# Side-chain replacements in a minibinder against a GntR family regulator

Our target was a GntR family transcriptional regulator from Bacillota.

Target sequence: MQNFDYEAQPTTVKDRVYEILKREIVLGKLKPGEPINIAVLSTKLNISSAPLREALNMLSRDGLVTLNPRKHAAVSEIDEGDMVITMHLRLLLEPYAAELSIHNIPQNVIEHMRAELNGVLDDPYNEERYIQSDLNLHEILYRYSNSDIVVKTISVVKEYSIRLRYYVEVFGSSNEEGRKEAIHSSTLEHLQILDAVEARDVERVKKLVYDHIKNGIDRNNSAKP

Starting binder: MSKEELEEKIFELAYEYFERLREKGIPEGEDLFELAKILISLADGEITPEQTIEKLEEIIKEV

Here is the predicted structure of the unmutated complex.
Amino acid sequence: MQNFDYEAQPTTVKDRVYEILKREIVLGKLKPGEPINIAVLSTKLNISSAPLREALNMLSRDGLVTLNPRKHAAVSEIDEGDMVITMHLRLLLEPYAAELSIHNIPQNVIEHMRAELNGVLDDPYNEERYIQSDLNLHEILYRYSNSDIVVKTISVVKEYSIRLRYYVEVFGSSNEEGRKEAIHSSTLEHLQILDAVEARDVERVKKLVYDHIKNGIDRNNSAKP
Amino acid sequence: MSKEELEEKIFELAYEYFERLREKGIPEGEDLFELAKILISLADGEITPEQTIEKLEEIIKEV
């Protein structure tokens, strides 16, 4: 199976702008509360303001941007309490989805994913490569579940939690060395999960997925004031 | 109840509901999605922890 595009390629200008801004917010390059200046972005991206406003409306519906008639648009603030709630949703759902998926994941998908993960280990300062590998690994663990409701439910949780997960756990609160260490540790955990998938070891994949989610959460809880 | 005690009870109820759905096979209806929406509403501050417990207890009775 060719590398399935788990994030659809943007097809319109507004969709491209949406994806660019979403990643900048997730990577912490646009910080919580930071104003978004439409005129500056229109010039920088060489686009008119209409598709940019459309992208900002899409980001606002996703909770990533706050629109205020009296102020510039701004990156939404982070509520760390939401992280605990979304963590428990993931702990409940994702090991189960992996159980449903494990026997259906094709071997060529496993081999491609392993190559992606090894590539991240070889270049741990490439944060975008890490994000893509993380999204791809987690998606294969639920995409092959043969349950539309499981896929739908996890997709909603993923979209809700994406910034809280990456900004809080990896990019927003850590220095460069801490980010490298988190990426490396997470990627090693991903490889262990993939080993269990290749072995089709249901109980092991459930435990490793559960522990992986807990490890990200425990790191976050330790960093709280 | 402390914040931690309320959260623990919420997730115990959510797990109980999920397990009851699993006992009937792969969840096929909107019930799993509704569980996720309840917990997201808590995260958004649209409902309180106490209201969340009440909603979860209510849907558990339906299974």

Every structure and outcome you will meet here was predicted by a model, and none was measured at the bench.

## I26Y + L42K

Introducing I26Y + L42K was predicted to lower binding to the target. The first replacement put an aromatic ring in the binder's loop, and the second put a charge on its second helix. The model could not place either the starting binder or this variant reliably, so we had no contacts to explain the loss. The starting binder remained our reference, the best design so far.

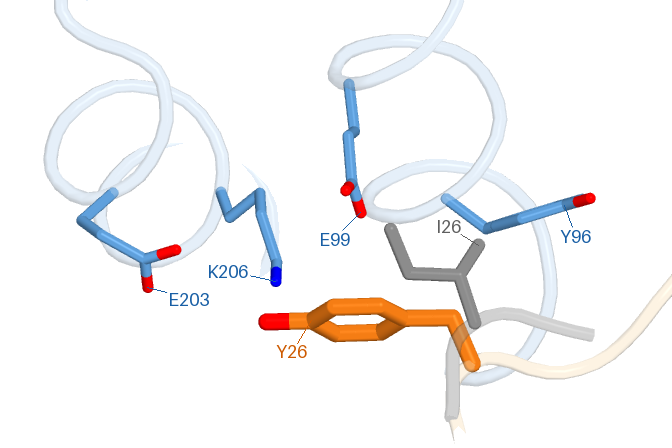
I26Y near target Y96, E99, E203 and K206, with the old binder laid onto the new pose and, as in all close-ups, the old side chain gray, the new one orange and target residues blue. Throughout, dashed lines are the polar contacts of just the one model drawn; the text goes by what most predictions agree on, which may be fewer bonds.

## F18I + E30V

Next came F18I + E30V, and the computed outcome for binding was a decline. The binder's first helix lost a ring, and its second traded an acid for a small hydrophobic group. The placement stayed uncertain, and we could not separate the two effects.

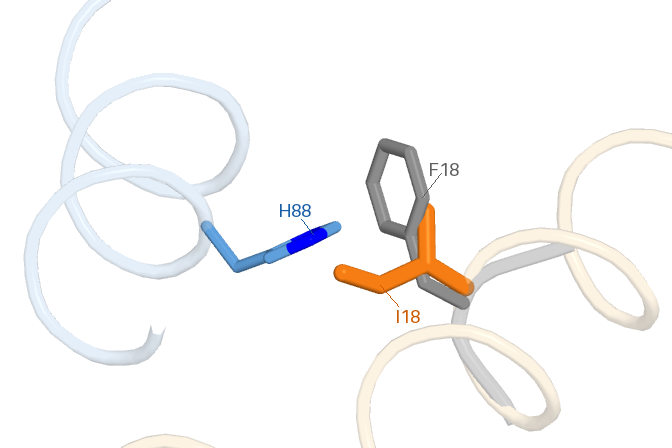
F18I near target H88, with the old binder laid onto the new pose.

## F11L

Our model estimated that F11L diminished binding. Leucine kept this position on the first helix hydrophobic but gave up the broad face of phenylalanine. Without a trustworthy complex, we could not tell whether that mattered to the interface or to the binder's own fold.

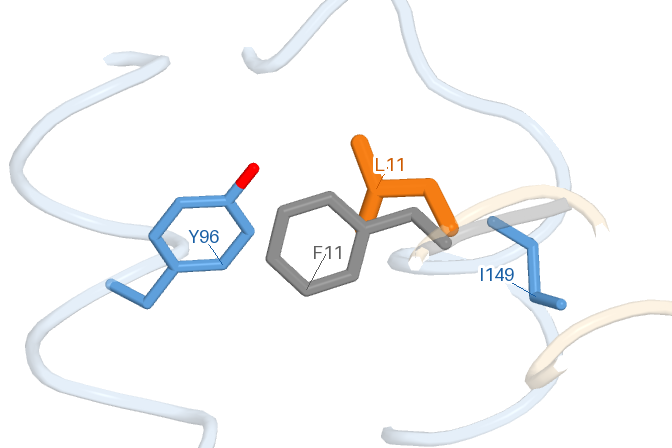
F11L near target Y96 and I149, with the old binder laid onto the new pose.

## I26L

Introducing I26L was expected to weaken binding. This replacement merely moved a branch along the loop side chain, keeping its size and hydrophobicity. Again there were no dependable contacts to tell us why.

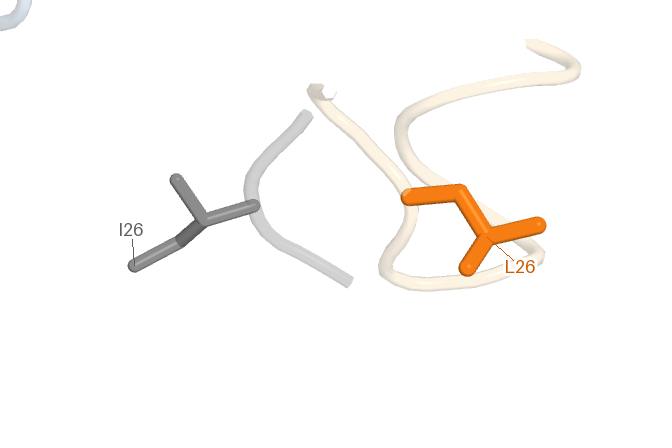
I26L, with the old binder laid onto the new pose and no target residue close enough to draw.

## L32Y + L39M

With L32Y + L39M, the predicted result was a drop in binding. Two leucines on the binder's second helix gave way to a bulkier ring and a more flexible chain. The complex remained unresolved, leaving the cause open.

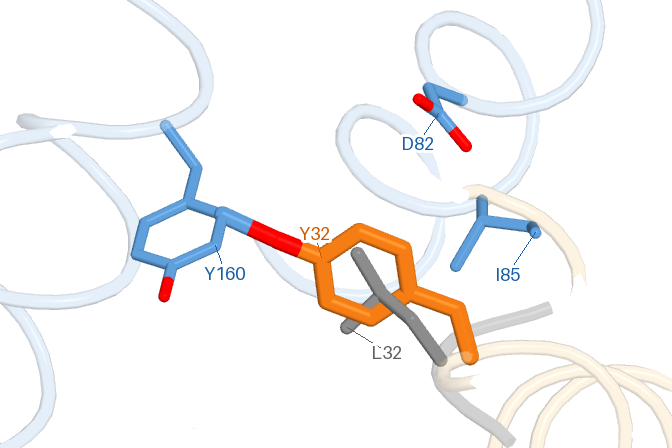
L32Y near target D82, I85 and Y160, with the old binder laid onto the new pose.

## E7V

The model estimated that E7V reduced binding. Valine removed a negative charge from the binder's first helix, and it generally favors helices less than glutamate does. No reliable interface emerged to explain the result, so we still held the starting binder as the reference.

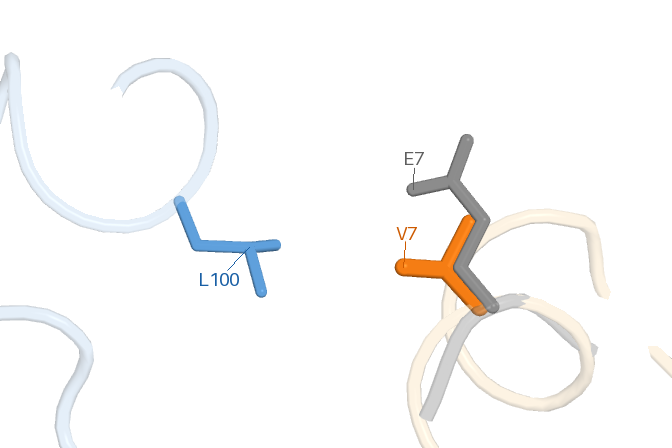
E7V near target L100, with the old binder laid onto the new pose.

## A36V + A43I

Introducing A36V + A43I was predicted to raise binding greatly. For the first time, the model placed the binder with confidence. Binder V36 rested against target T153 and V157, while binder I43 lay against target D82, I85 and Y160.

Notice that these positions are seven residues apart, about two turns, so they share a face of the second helix. Alanine offers only a methyl group, and the larger hydrophobic side chains plausibly gave that face enough bulk to fit the target's helices. We could not divide the credit between them. Both were carried into the new reference.

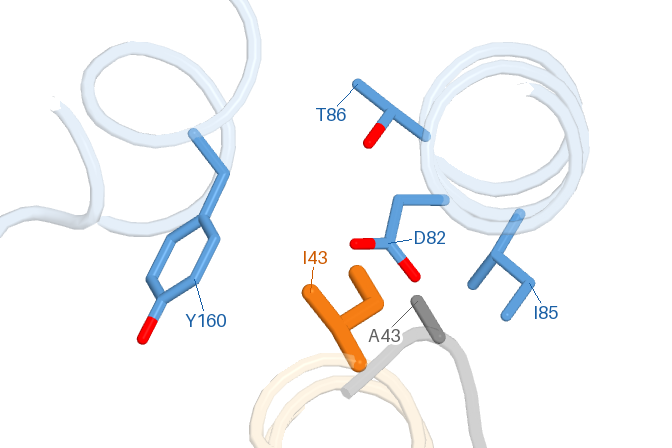
A43I beside target D82, I85, T86 and Y160.

## F18Y + D44N

We then came to F18Y + D44N, where the computed outcome was a steep decline in binding. In the reference, binder F18 lay against target L92 and Y96, and binder D44 both touched target Y160 and formed a hydrogen bond with it. The variant could no longer be placed reliably.

The added hydroxyl may have been awkward in a hydrophobic contact, or neutral asparagine may have been a poorer hydrogen-bond acceptor than aspartate. Either was possible, and we kept neither replacement.

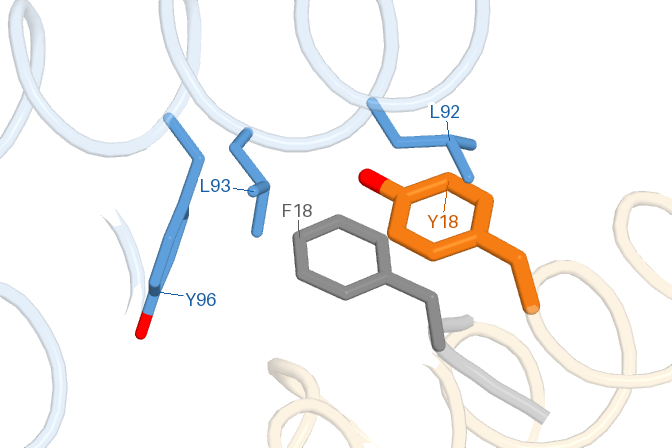
F18Y beside target L92, L93 and Y96.

## F18L

Our model estimated that F18L sharply diminished binding. The ring that had met target L92 and Y96 was gone, and so was any well-defined complex. Because this replacement came alone, it showed that hydrophobicity by itself was not enough here in the model. Together with the earlier isoleucine and tyrosine variants, it suggested a preference for a flat, wholly nonpolar ring. The reference kept F18.

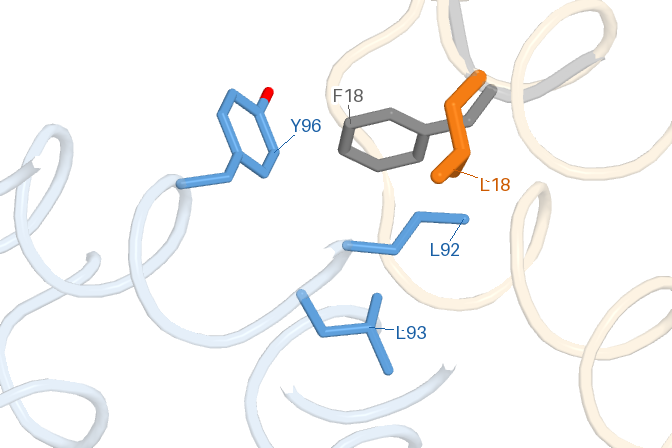
F18L near target L92, L93 and Y96, with the variant laid onto the earlier design's pose.

## L32N + V36G

Introducing L32N + V36G was predicted to lower binding severely. Binder L32 had sat against target L93 and T153, and binder V36 against T153 and V157. After the replacements, the binder's position became uncertain.

Asparagine brought a polar amide to a largely hydrophobic patch, while glycine removed a side chain and probably loosened the helix. Either could have undermined this stretch of the interface, and the reference stood.

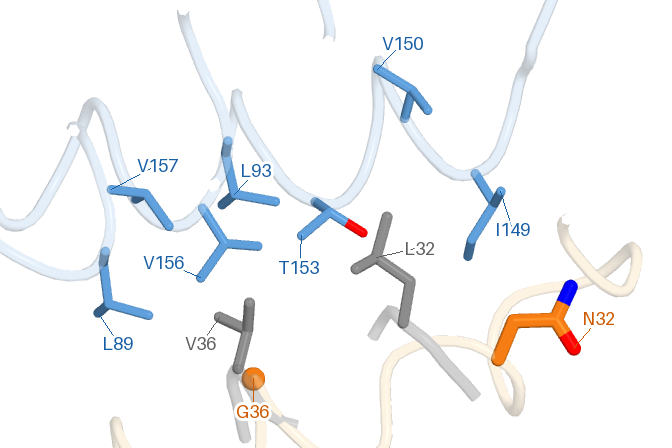
V36G and L32N near target L89, L93, I149, V150, T153, V156 and V157, with the variant laid onto the earlier design's pose.

## E28N + V36L + L42M

For E28N + V36L + L42M, the modelled outcome was a large loss of binding. In the reference, the binder's loop residue E28 only grazed target I149, V36 met target T153 and V157, and L42 touched target I85. The variant had no dependable placement and was set aside.

Perhaps position 36 had room for valine but not leucine, whereas alanine and glycine left it underfilled. That remained an inference, since this position never changed alone.

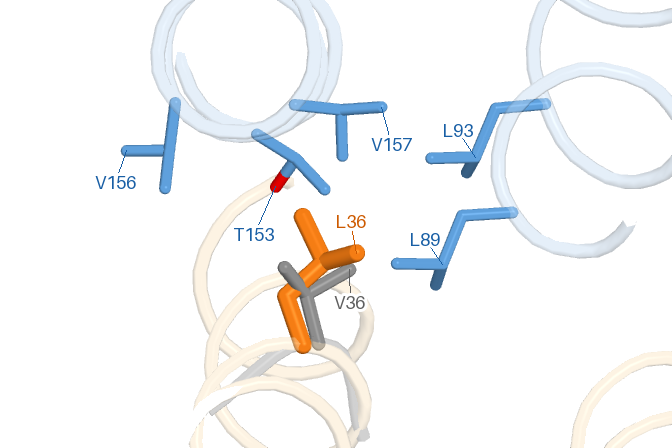
V36L near target L89, L93, T153, V156 and V157, with the variant laid onto the earlier design's pose.

## P27G

The model estimated that P27G boosted binding. Proline in the binder's loop had rested on target Y96, whereas glycine only brushed target I149. But look at what happened elsewhere: binder I26 now leaned on target Y96, binder Y15 gained packing against target H88, and binder V36 reached target L89.

Proline restricts the backbone and glycine frees it, so a more pliable loop may have let both helices settle against the target. Giving up a local contact apparently bought a better overall fit. This variant became the reference.

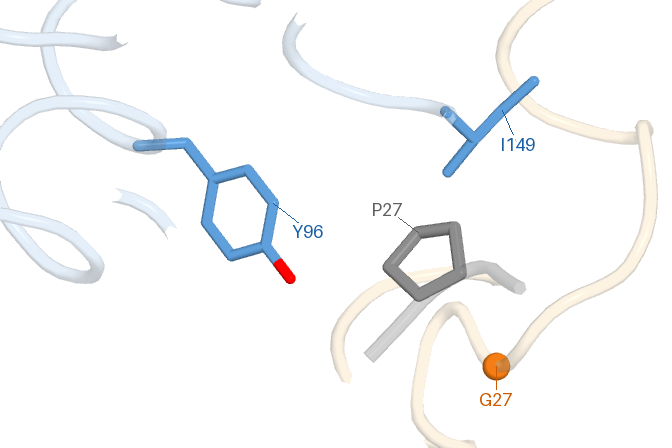
P27G beside target Y96 and I149.

## Y15D + L35Y

Introducing Y15D + L35Y was expected to weaken binding drastically. Binder Y15 had lain against target H88 and L92 and formed a hydrogen bond with H88, while binder L35 made only glancing contact with L92. With the replacements, the model lost confidence in the complex.

Aspartate could offer neither the reach nor the ring surface of tyrosine, and a tyrosine at position 35 might have caused crowding. We could not isolate the cause, and the reference was unchanged.

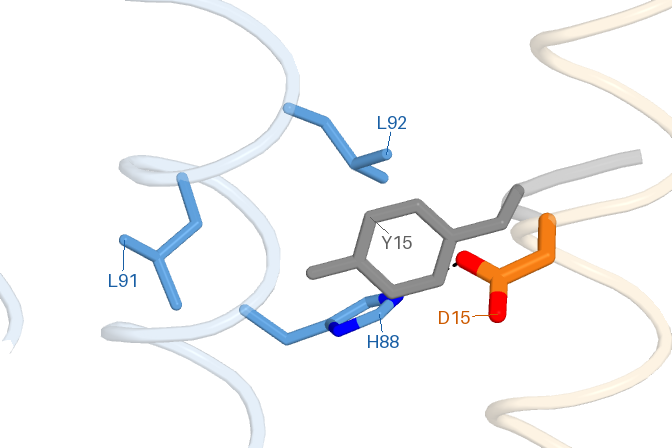
Y15D beside target H88, L91 and L92.

## K3R + E7L + F33Y

Then the binder received K3R + E7L + F33Y, and the predicted outcome for binding was an improvement. Neither K3 nor E7 had touched the target consistently. Now binder R3 just reached target D82, and binder L7 nestled against target I85. Binder Y33 kept the partners that phenylalanine had: target I149, K152, T153 and V156.

The new hydrophobic contact at L7 was an appealing explanation, but no variant isolated it. Recall, too, that E7V had fared worse, although with a shorter side chain and in a binder with no settled placement. All three replacements entered the reference.

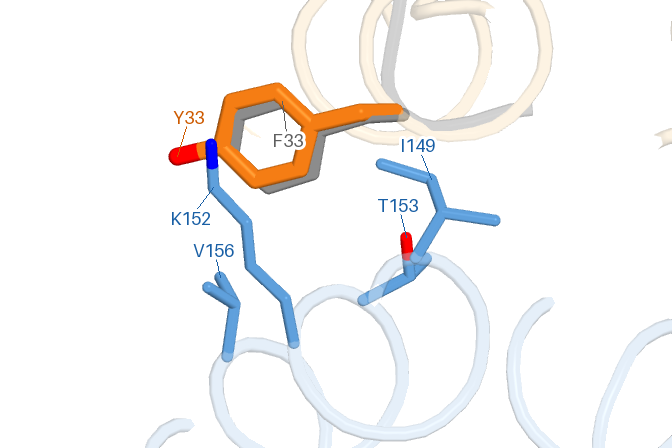
F33Y beside target I149, K152, T153 and V156.

## I26W

Our model estimated that I26W reduced binding. Isoleucine in the binder's loop had rested against target Y96, but the much larger tryptophan found no consistent partner on the target. Leucine, and tyrosine as part of a pair, had also fared worse here in the starting binder. We inferred that isoleucine's particular shape suited the loop, and the reference retained it.

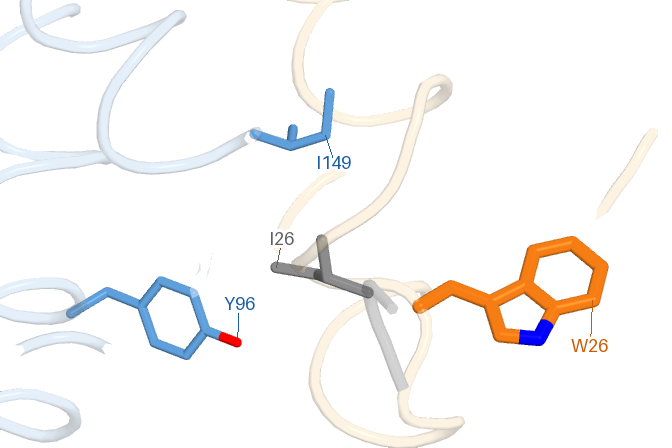
I26W near target Y96 and I149.

## L32P + L42M

Introducing L32P + L42M was predicted to lower binding substantially. Binder L32 had contacted target L93 and T153, and binder L42 had contacted target I85, but the variant had no reliable placement.

Proline lacks the backbone hydrogen that helices use for bonding, and it cannot reach as far as leucine, so it was a natural suspect. Still, L42M had also appeared in an earlier variant with a large predicted loss, and we could not rule it out. Neither replacement was kept.

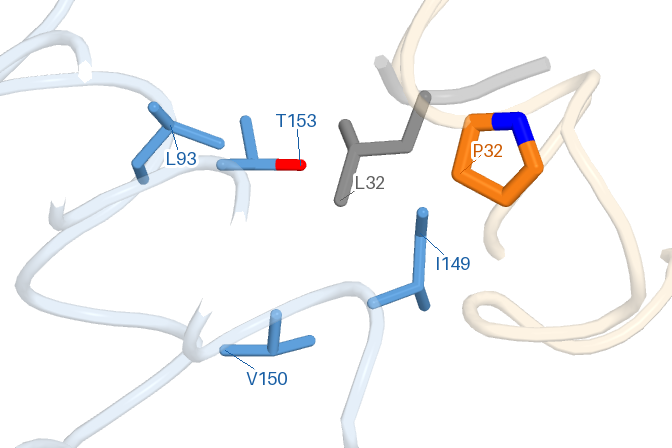
L32P near target L93, I149, V150 and T153, with the variant laid onto the earlier design's pose.

## What this target wants from a binder

The best design carried K3R + E7L + P27G + F33Y + A36V + A43I. It had a confidently modelled interface, and its predicted binding was far better than that of the starting binder.

Final binder: MSREELLEKIFELAYEYFERLREKGIGEGEDLYELVKILISLIDGEITPEQTIEKLEEIIKEV

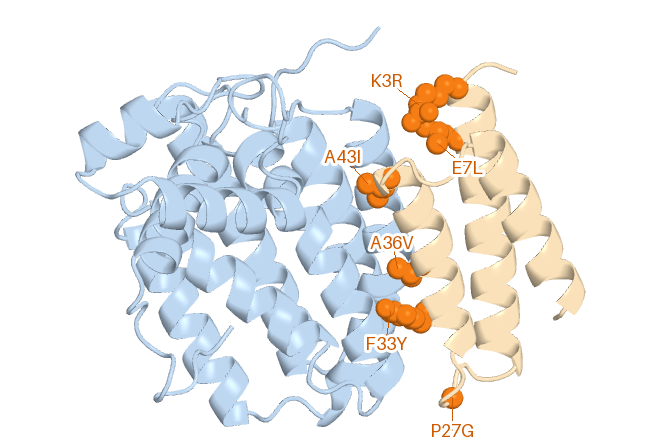
The whole final complex, with the target pale blue, the binder pale orange and side chains that differ from the start shown as orange spheres.

So what did the predictions favor? Chiefly, they favored well-fitted hydrophobic side chains along the binder's second helix, where the large gain came from V36 and I43 together. In the final model, binder V36 met target L89, L93 and T153, and binder I43 met target D82, I85 and Y160. Around them, binder L32 covered target L93 and T153, and the ring of binder Y33 spanned target I149, K152, T153 and V156. Binder L39, I40 and L42 touched target L89, Y160 and I85, respectively.

On the first helix, the predictions favored leucine at position 7, against target I85, followed by a row of rings. Binder F11 met target V84, I85 and H88, Y15 met H88 and L92, and F18 met L92 and Y96. In the loop, they favored isoleucine at 26, against target Y96, with a flexible glycine beside it.

Polar contacts complemented this packing, with hydrogen bonds from binder Y15 to target H88 and from binder D44 to target Y160. Binder R22, which was never varied, lay against target Y96 and formed a salt bridge with E99, though close to the like charge of target K206.

The clearest things to avoid, according to the model, were leucine in place of the ring at binder position 18 and tryptophan at 26, since each was tried alone against a defined interface. The evidence from combined replacements was less direct. It argued for keeping leucine at 32 and 42, a valine-sized side chain at 36, and the hydrogen-bonding tyrosine and aspartate at 15 and 44.